Side-chain changes in an antibody Fv against a WGR domain-containing protein

The target is a WGR domain-containing protein from Paenibacillaceae.

Target sequence: MMSIKYRNTCSDIEILVKHEESDAVAPYRVNIQSSKNPLSFGNNLASYDSEEQAVKTAEKLCGYYAAAKSNGYYMKGKAFTKPDCEDIEIADVLERDLNEDQFNSLLNRQSIEG

Starting Fv, with VH and VL each numbered sequentially: VH: QVQLVQSGAEVKKPGSSVKVSCKASGGTITFYRTSWVRQAPGQGLEYLGYIFPLLDTTNYNEKFKGRVTITADKSTSTAYMELSSLRSEDTAVYYCARKGFSSVNSKYGLTVWGQGTMVTVSS VL: DVVMTQSPLSLPVTLGQPASISCRSSQSLLDSDGDNELNWFQQRPGQSPRRLIYKGSNRSSGVPDRFSGSGSGTDFTLKISRVEAEDVGVYYCMQSEHYPFTFGQGTKLEIK

Predicted complex (target, then binder):
């Protein structure tokens, strides 16, 4: 049985926290999916044993995506992607525990340094 | 185009450490993963790990966990690989490698390689 | 770790004839986008490795079209349609779907 514990829509993506009852170890899953395509499968970015931690993580994602978009990135699968640049794995951004301004500052340096 | 220039050959005693440098010429290292790969004489290639300086993240092959440390100095555009507690089987050529410019759609591409650094561990 | 198994390990070939190298992985290399994260490298004598093929079948820039990659999931093949003298060296497959990245044992291509 899967239920939705959190939902937020930003631009062209939707961020969900799903509770998968059949997973006894890490049942709270942070997913992203297209907000425009109802047949989109979405991607699991992280899984937690705590709803609180999953929601806290999910609350950061719209800010990260906004910072990425303002620096020329688009979402592809589980990464922020920009032509001629390395993909930025979203899970790695989550692990750094940055706020939106800190992440934006890192991306601005990439834009300037080329 | 970016070029990767590595430090020179080293001869080390067992139990010591070696630190190999990899300077990116003609580009920055901040926004790219720098990977390290080694090749023992007459043997195949073996992946050690990478650093992504933008996020200050590393990933190490568990076989070398505890002995390998990969770091970066953004101001000099140089990545480093340090291998400690050296053994004779660590004798190998050590390569750095990364994605080059215009390398499209290849996750963690290894299209630009350094010239290699021979590390000899002799007892 | 994902085990990559190449065959043959030694491949003597007559100039102008085709060559084929097989690579098999112990796990699927399909990523979440449906791309096969399988790479082929060439290492000429005394040189650093050079990537020939990425994502199973895409040639890297500057690689002659006599090189082709095929396969999916766990079984992959590198083909050289007409072997030239400059093709001498060792060929490696490498998977980049699962950390740590792992290489096949290598296939030494030699001219008969």
């Amino acid at each position: 049985m899967m239920s939705i514990k959190y939902r937020n829509t930003c631009s062209d993506i939707e961020i969900l926290v799903k509770h998968e009852e059949s997973d006894a170890v890490a049942p709270y899953r942070v997913n992203i999916q297209s907000s425009k395509n109802p047949l989109s499968f979405g991607n699991n970015l992280a899984s937690y044993d705590s709803e609180e931690q999953a929601v806290k993580t999910a609350e950061k994602l719209c800010g990260y995506y906004a910072a990425a978009k303002s620096n020329g990135y688009y979402m592809k699968g589980k990464a922020f992607t920009k032509p001629d640049c390395e993909d930025i794995e979203i899970a790695d951004v989550l692990e750094r525990d940055l706020n939106e301004d800190q992440f934006n500052s890192l991306l601005n340096r990439q834009s300037i340094e080329g | 185009q970016v070029q990767l220039v590595q430090s020179g050959a080293e001869v080390k005693k067992p139990g010591s450490s070696v630190k190999v440098s990899c300077k990116a010429s003609g580009g920055t290292i901040t926004f790219y993963r720098t990977s390290w790969v080694r090749q023992a004489p007459g043997q195949g290639l073996e992946y050690l790990g990478y650093i992504f300086p933008l996020l200050d993240t590393t990933n190490y092959n568990e076989k070398f966990k505890g002995r390998v440390t990969i770091t970066a100095d953004k101001s000099t555009s140089t990545a480093y690989m340090e291998l400690s507690s050296l053994r004779s089987e660590d004798t190998a050529v050590y390569y750095c490698a990364r994605k080059g410019f215009s390398s499209v759609n290849s996750k963690y591409g290894l299209t630009v390689w350094g010239q290699g650094t021979m590390v000899t561990v002799s007892s | 770790d994902v085990v990559m198994t190449q065959s043959p390990l030694s491949l003597p070939v007559t100039l102008g004839q085709p060559a084929s190298i097989s690579c098999r992985s112990s796990q699927s290399l399909l990523d979440s986008d449906g791309d096969n994260e399988l790479n082929w490298f060439q290492q000429r004598p005394g040189q650093s490795p050079r990537r020939l093929i990425y994502k199973g079948s895409n040639r890297s820039s500057g690689v002659p079209d006599r090189f082709s990659g095929s396969g999916s999931g766990t079984d992959f093949t590198l083909k050289i349609s007409r072997v030239e003298a400059e093709d001498v060296g060792v060929y490696y497959c490498m998977q980049s779907e699962h950390y740590p990245f792992t290489f096949g044992q290598g296939t030494k291509l030699e001219i008969k």

All structures and binding changes here come from a computational model that predicts and assesses interfaces, and none is measured.

The first candidate combines VH F31I/L54R with VL D33G. In the starting design, our initial reference, VH F31 rests against target R109, Q110 and E113, VH L54 against target I88 and L106, and VL D33 grazes target K76 and G77. After these changes, predicted affinity is far lower. The model cannot place the Fv reliably, so there are no new contacts to inspect. Lost hydrophobic packing may contribute, but no single change can be blamed.

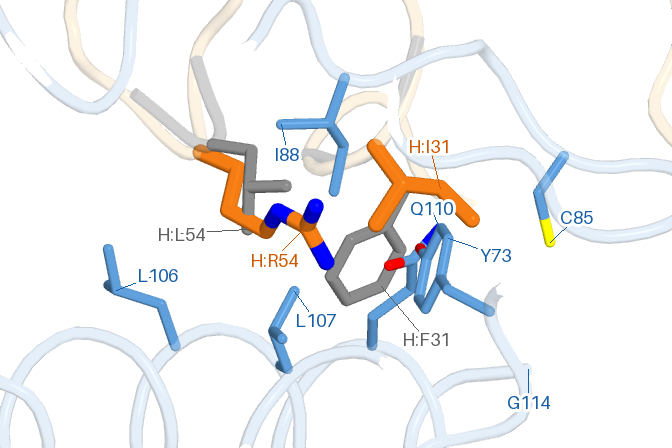
VH L54R/F31I overlaid on the reference pose near target I88, L106 and Q110, with old side chains gray, new ones orange and target residues blue. The close-ups each come from a single predicted structure, whose polar contacts are dashed; only those that persist from model to model count as bonds in the text.

VH F52V replaces a ring that only brushes target E86 and D87. Following this change, predicted binding is greatly reduced, and no dependable pose emerges. Such light contacts do not explain the loss, though the ring may help shape its loop.

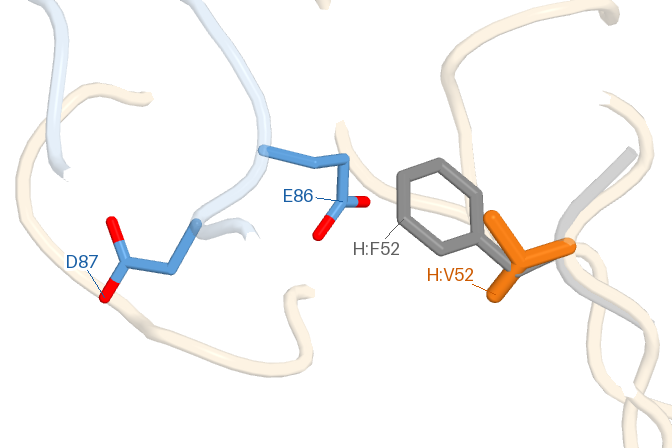
VH F52V overlaid on the reference pose, beside target E86 and D87.

VH K99R changes a CDR-H3 lysine that lies against target E86. Once it is introduced, the modelled interaction strengthens, and this candidate becomes the reference. Arginine keeps the same contact, so the cause is not obvious. Its broader charged group may suit this acidic loop better.

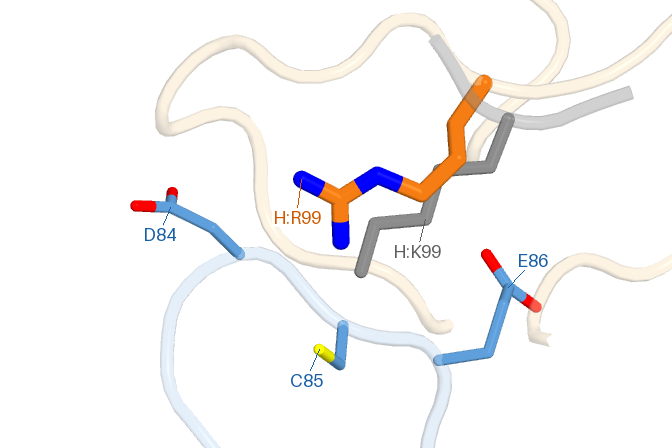
VH K99R with target D84, C85 and E86.

VL Y99K replaces a CDR-L3 tyrosine that has no consistent contact with the target. In this variant, the predicted interaction is stronger, and the change is carried forward. The lysine forms a salt bridge with target E89, while VH T30 gains a hydrogen bond to target E113. Giving an idle position a charged partner probably accounts for the gain.

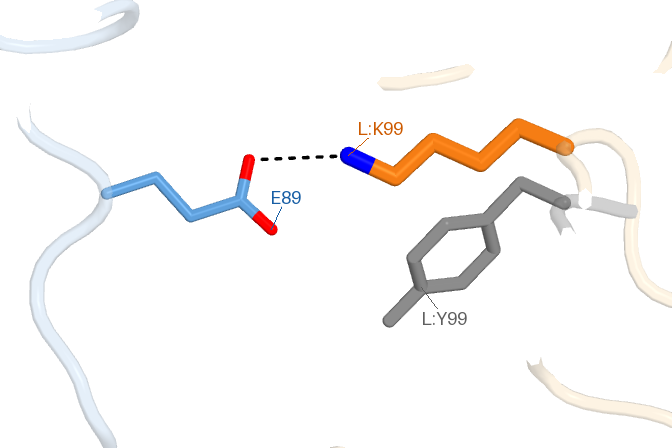
VL Y99K with target E89.

VH R33L removes an arginine that lies along target E86, forms a salt bridge with it and hydrogen-bonds to the backbone of target D87. After this change, computed affinity is far lower. The Fv has no reliable placement, plausibly because a leucine side chain can supply neither polar interaction.

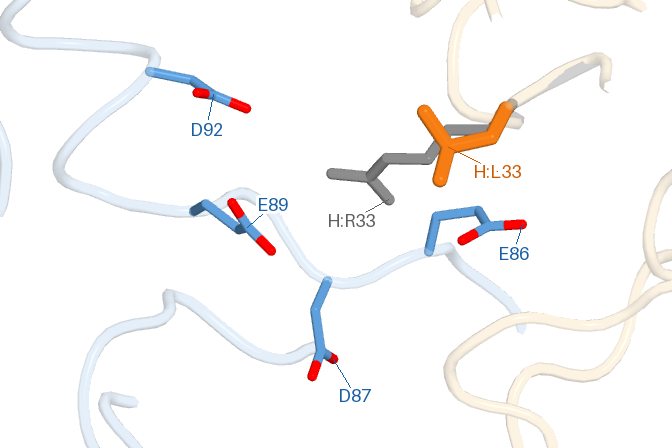
VH R33L overlaid on the reference pose, among target E86, D87, E89 and D92.

VH F31N/R99K/Y108F alters several contacts together. In the reference, VH F31 meets target L107, R109 and Q110, VH R99 touches target E86 and hydrogen-bonds to the C85 backbone, and VH Y108 hydrogen-bonds to target E89. Following these changes, predicted binding is reduced, so the reference stands. VH N31 retains only target Q110, VH K99 keeps only target E86, and VH F108 scarcely reaches target E89. VH Y32 also loses its bond to the target D84 backbone. The missing hydrogen bonds are a likely cause, although the effects cannot be separated.

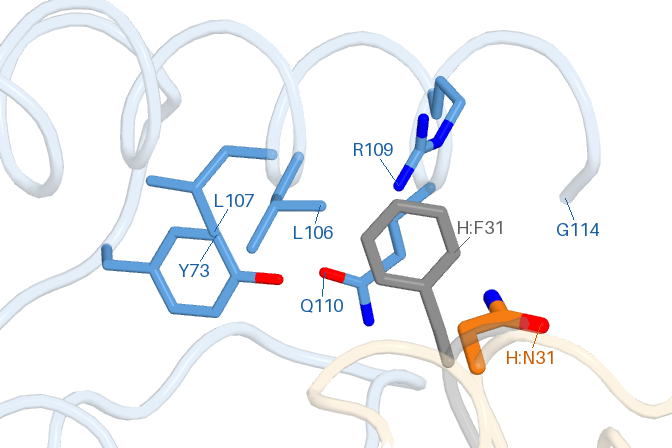
VH F31N with target L107, R109, Q110 and their neighbors.

VH L55S shortens a leucine that sits against target D92 and V93 and bonds through its backbone to target R96. Once serine is introduced, the predicted interaction weakens sharply, leaving no trustworthy pose. Serine has the same backbone, which suggests that the leucine side chain is what seats this part of CDR-H2.

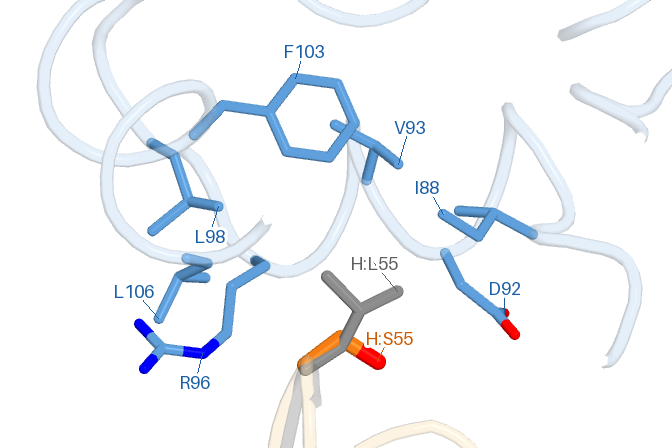
VH L55S overlaid on the reference pose, near target D92, V93 and R96.

Next comes VH Y32R/R33K/D56N. VH Y32 and R33 both contact target E86 and bond to the backbones of target D84 and D87, respectively, while VH D56 skims target R96. In this variant, predicted binding is about the same, and the reference is retained. The pose shifts and the salt bridge from VH 33 disappears, but VH R32 and K33 preserve both bonds to the target backbone. Lysine thus seems tolerable at VH 33, at least in this combination.

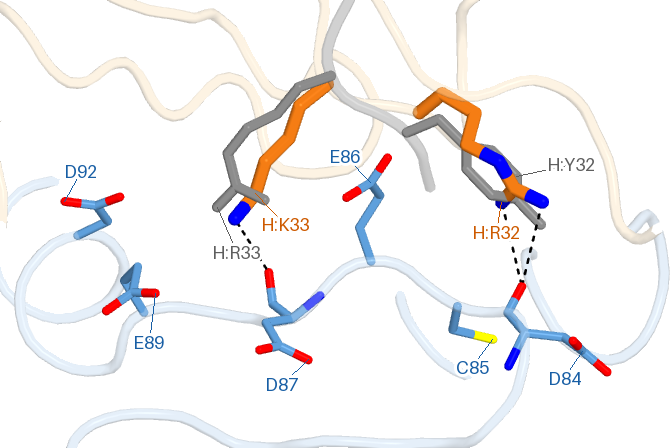
VH R33K/Y32R with target D84, C85, E86 and D87.

VH F31N/F101R/K107R removes the VH F31 ring from target L107, R109 and Q110. It also replaces VH F101 and K107, which lightly touch target D84 and D87, respectively. After these changes, predicted affinity is higher, making this candidate the reference. In a shifted pose, VH R101 lies against target E113 and G114, VH R107 forms a salt bridge with target D87, and VL D35 gains one with target K76. VH N31 makes only glancing contacts, and VH T30 and Y32 lose hydrogen bonds. The new charge pairs plausibly outweigh those losses, but no change is tested alone.

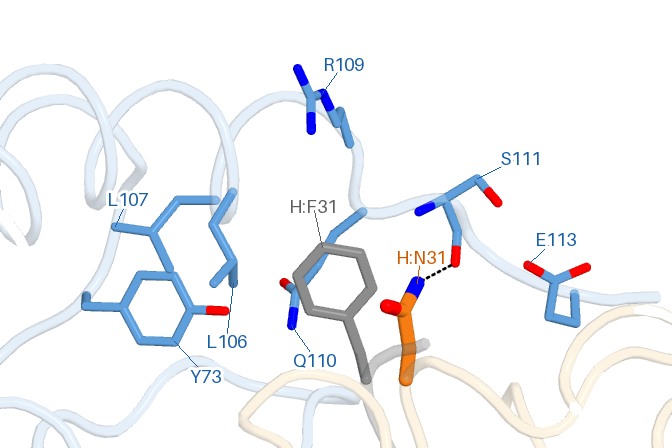
VH F31N with target L107, R109, Q110, S111 and E113.

VH R33N changes the arginine that still pairs with target E86 and bonds to the D87 backbone. Following this change, modelled binding is reduced. Asparagine hydrogen-bonds to target E86, but the salt bridge and the bond to target D87 are gone. A short, neutral amide apparently does only part of the job.

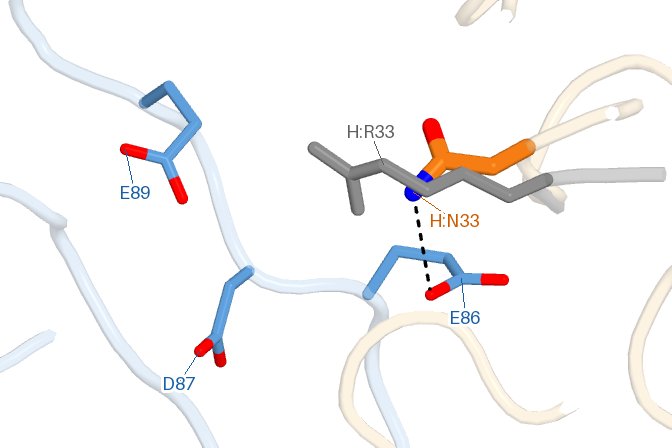
VH R33N with target E86, D87 and E89.

VH R33F puts an aromatic ring in place of the same arginine beside target E86 and D87. Once it is introduced, the predicted interaction weakens greatly, and the model settles on no clear pose. Bulk seems a poor substitute for charge and hydrogen bonding.

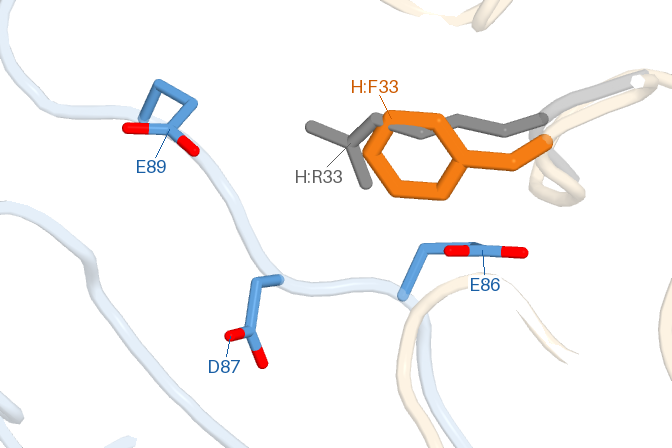
VH R33F overlaid on the reference pose, near target E86, D87 and E89.

VH R33L now recurs on the current reference, again replacing the arginine that holds target E86 and D87. In this variant, the computed interaction is far weaker, with no reliable pose. The arginines added at VH 101 and 107 evidently cannot compensate.

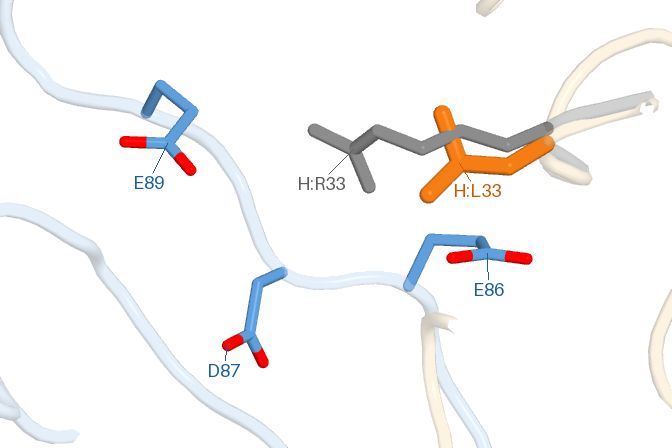
VH R33L overlaid on the reference pose, beside target E86, D87 and E89.

VL D35E lengthens an aspartate that forms a salt bridge with target K76. After this change, predicted affinity is about the same, and the reference stays. Glutamate finds no steady partner, while VH F52 and L55 gain contact with target I88. That packing, or the nearby VL aspartates, may offset the lost bridge.

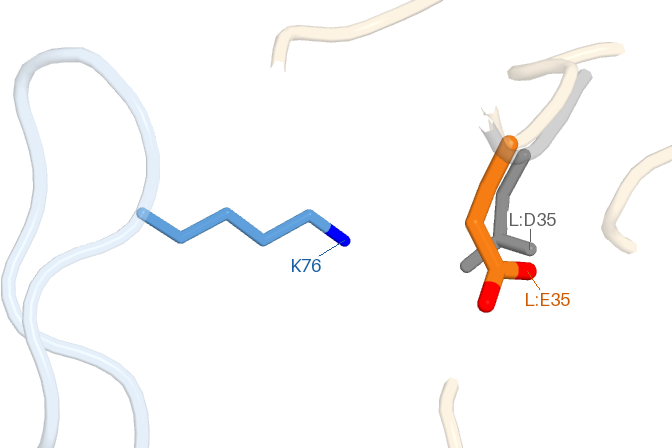
VL D35E with target K76.

VH L54F enlarges a leucine resting on target L106. Following this change, predicted binding is essentially unaltered, so leucine is kept. The ring reaches target I88, L106, L107 and Q110. The site appears to accept either hydrophobic residue without rewarding the extra contact.

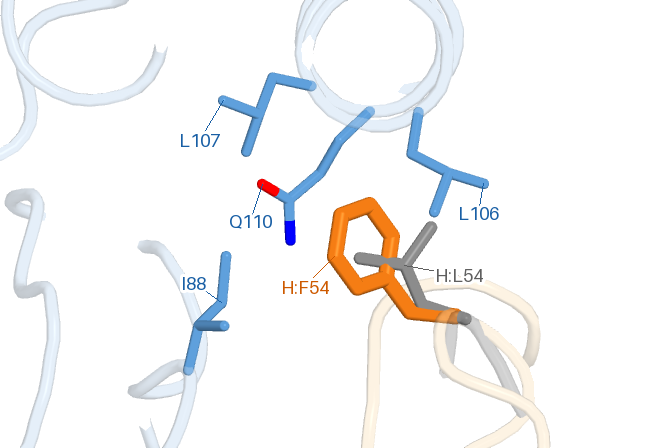
VH L54F with target I88, L106, L107 and Q110.

The best design overall carries VH F31N/K99R/F101R/K107R and VL Y99K. It is predicted to bind far better than the start, with moderate confidence in the modelled interface.

Final sequence: VH: QVQLVQSGAEVKKPGSSVKVSCKASGGTITNYRTSWVRQAPGQGLEYLGYIFPLLDTTNYNEKFKGRVTITADKSTSTAYMELSSLRSEDTAVYYCARRGRSSVNSRYGLTVWGQGTMVTVSS VL: DVVMTQSPLSLPVTLGQPASISCRSSQSLLDSDGDNELNWFQQRPGQSPRRLIYKGSNRSSGVPDRFSGSGSGTDFTLKISRVEAEDVGVYYCMQSEHKPFTFGQGTKLEIK

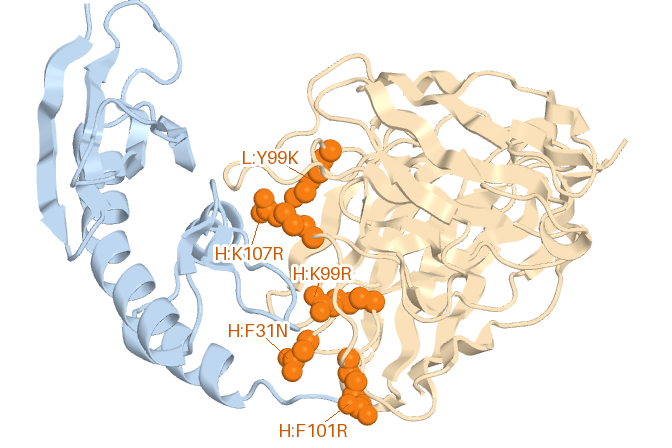
The final complex, with the target pale blue, the Fv pale orange and side chains that differ from the start as orange spheres.

Against this target, the predictions favor long, positively charged side chains around the acidic loop from D84 to E89. VH R33 is central, engaging target E86 and the D87 backbone. Around it, VH R99 meets target D84, C85 and E86, VH R107 pairs with target D87, and VL K99 shares target E89 with the hydrogen-bonding VH Y108. Elsewhere, VH R101 covers target E113 and G114, while the acidic VL D31, D33 and D35 pair with target K76.

The predictions also favor sizeable hydrophobic residues in CDR-H2: phenylalanine at VH 52, leucine or phenylalanine at VH 54 beside target L106, and leucine at VH 55. They argue against shrinking VH 52 to valine or VH 55 to serine, and against an uncharged side chain at VH 33, especially a hydrophobic one.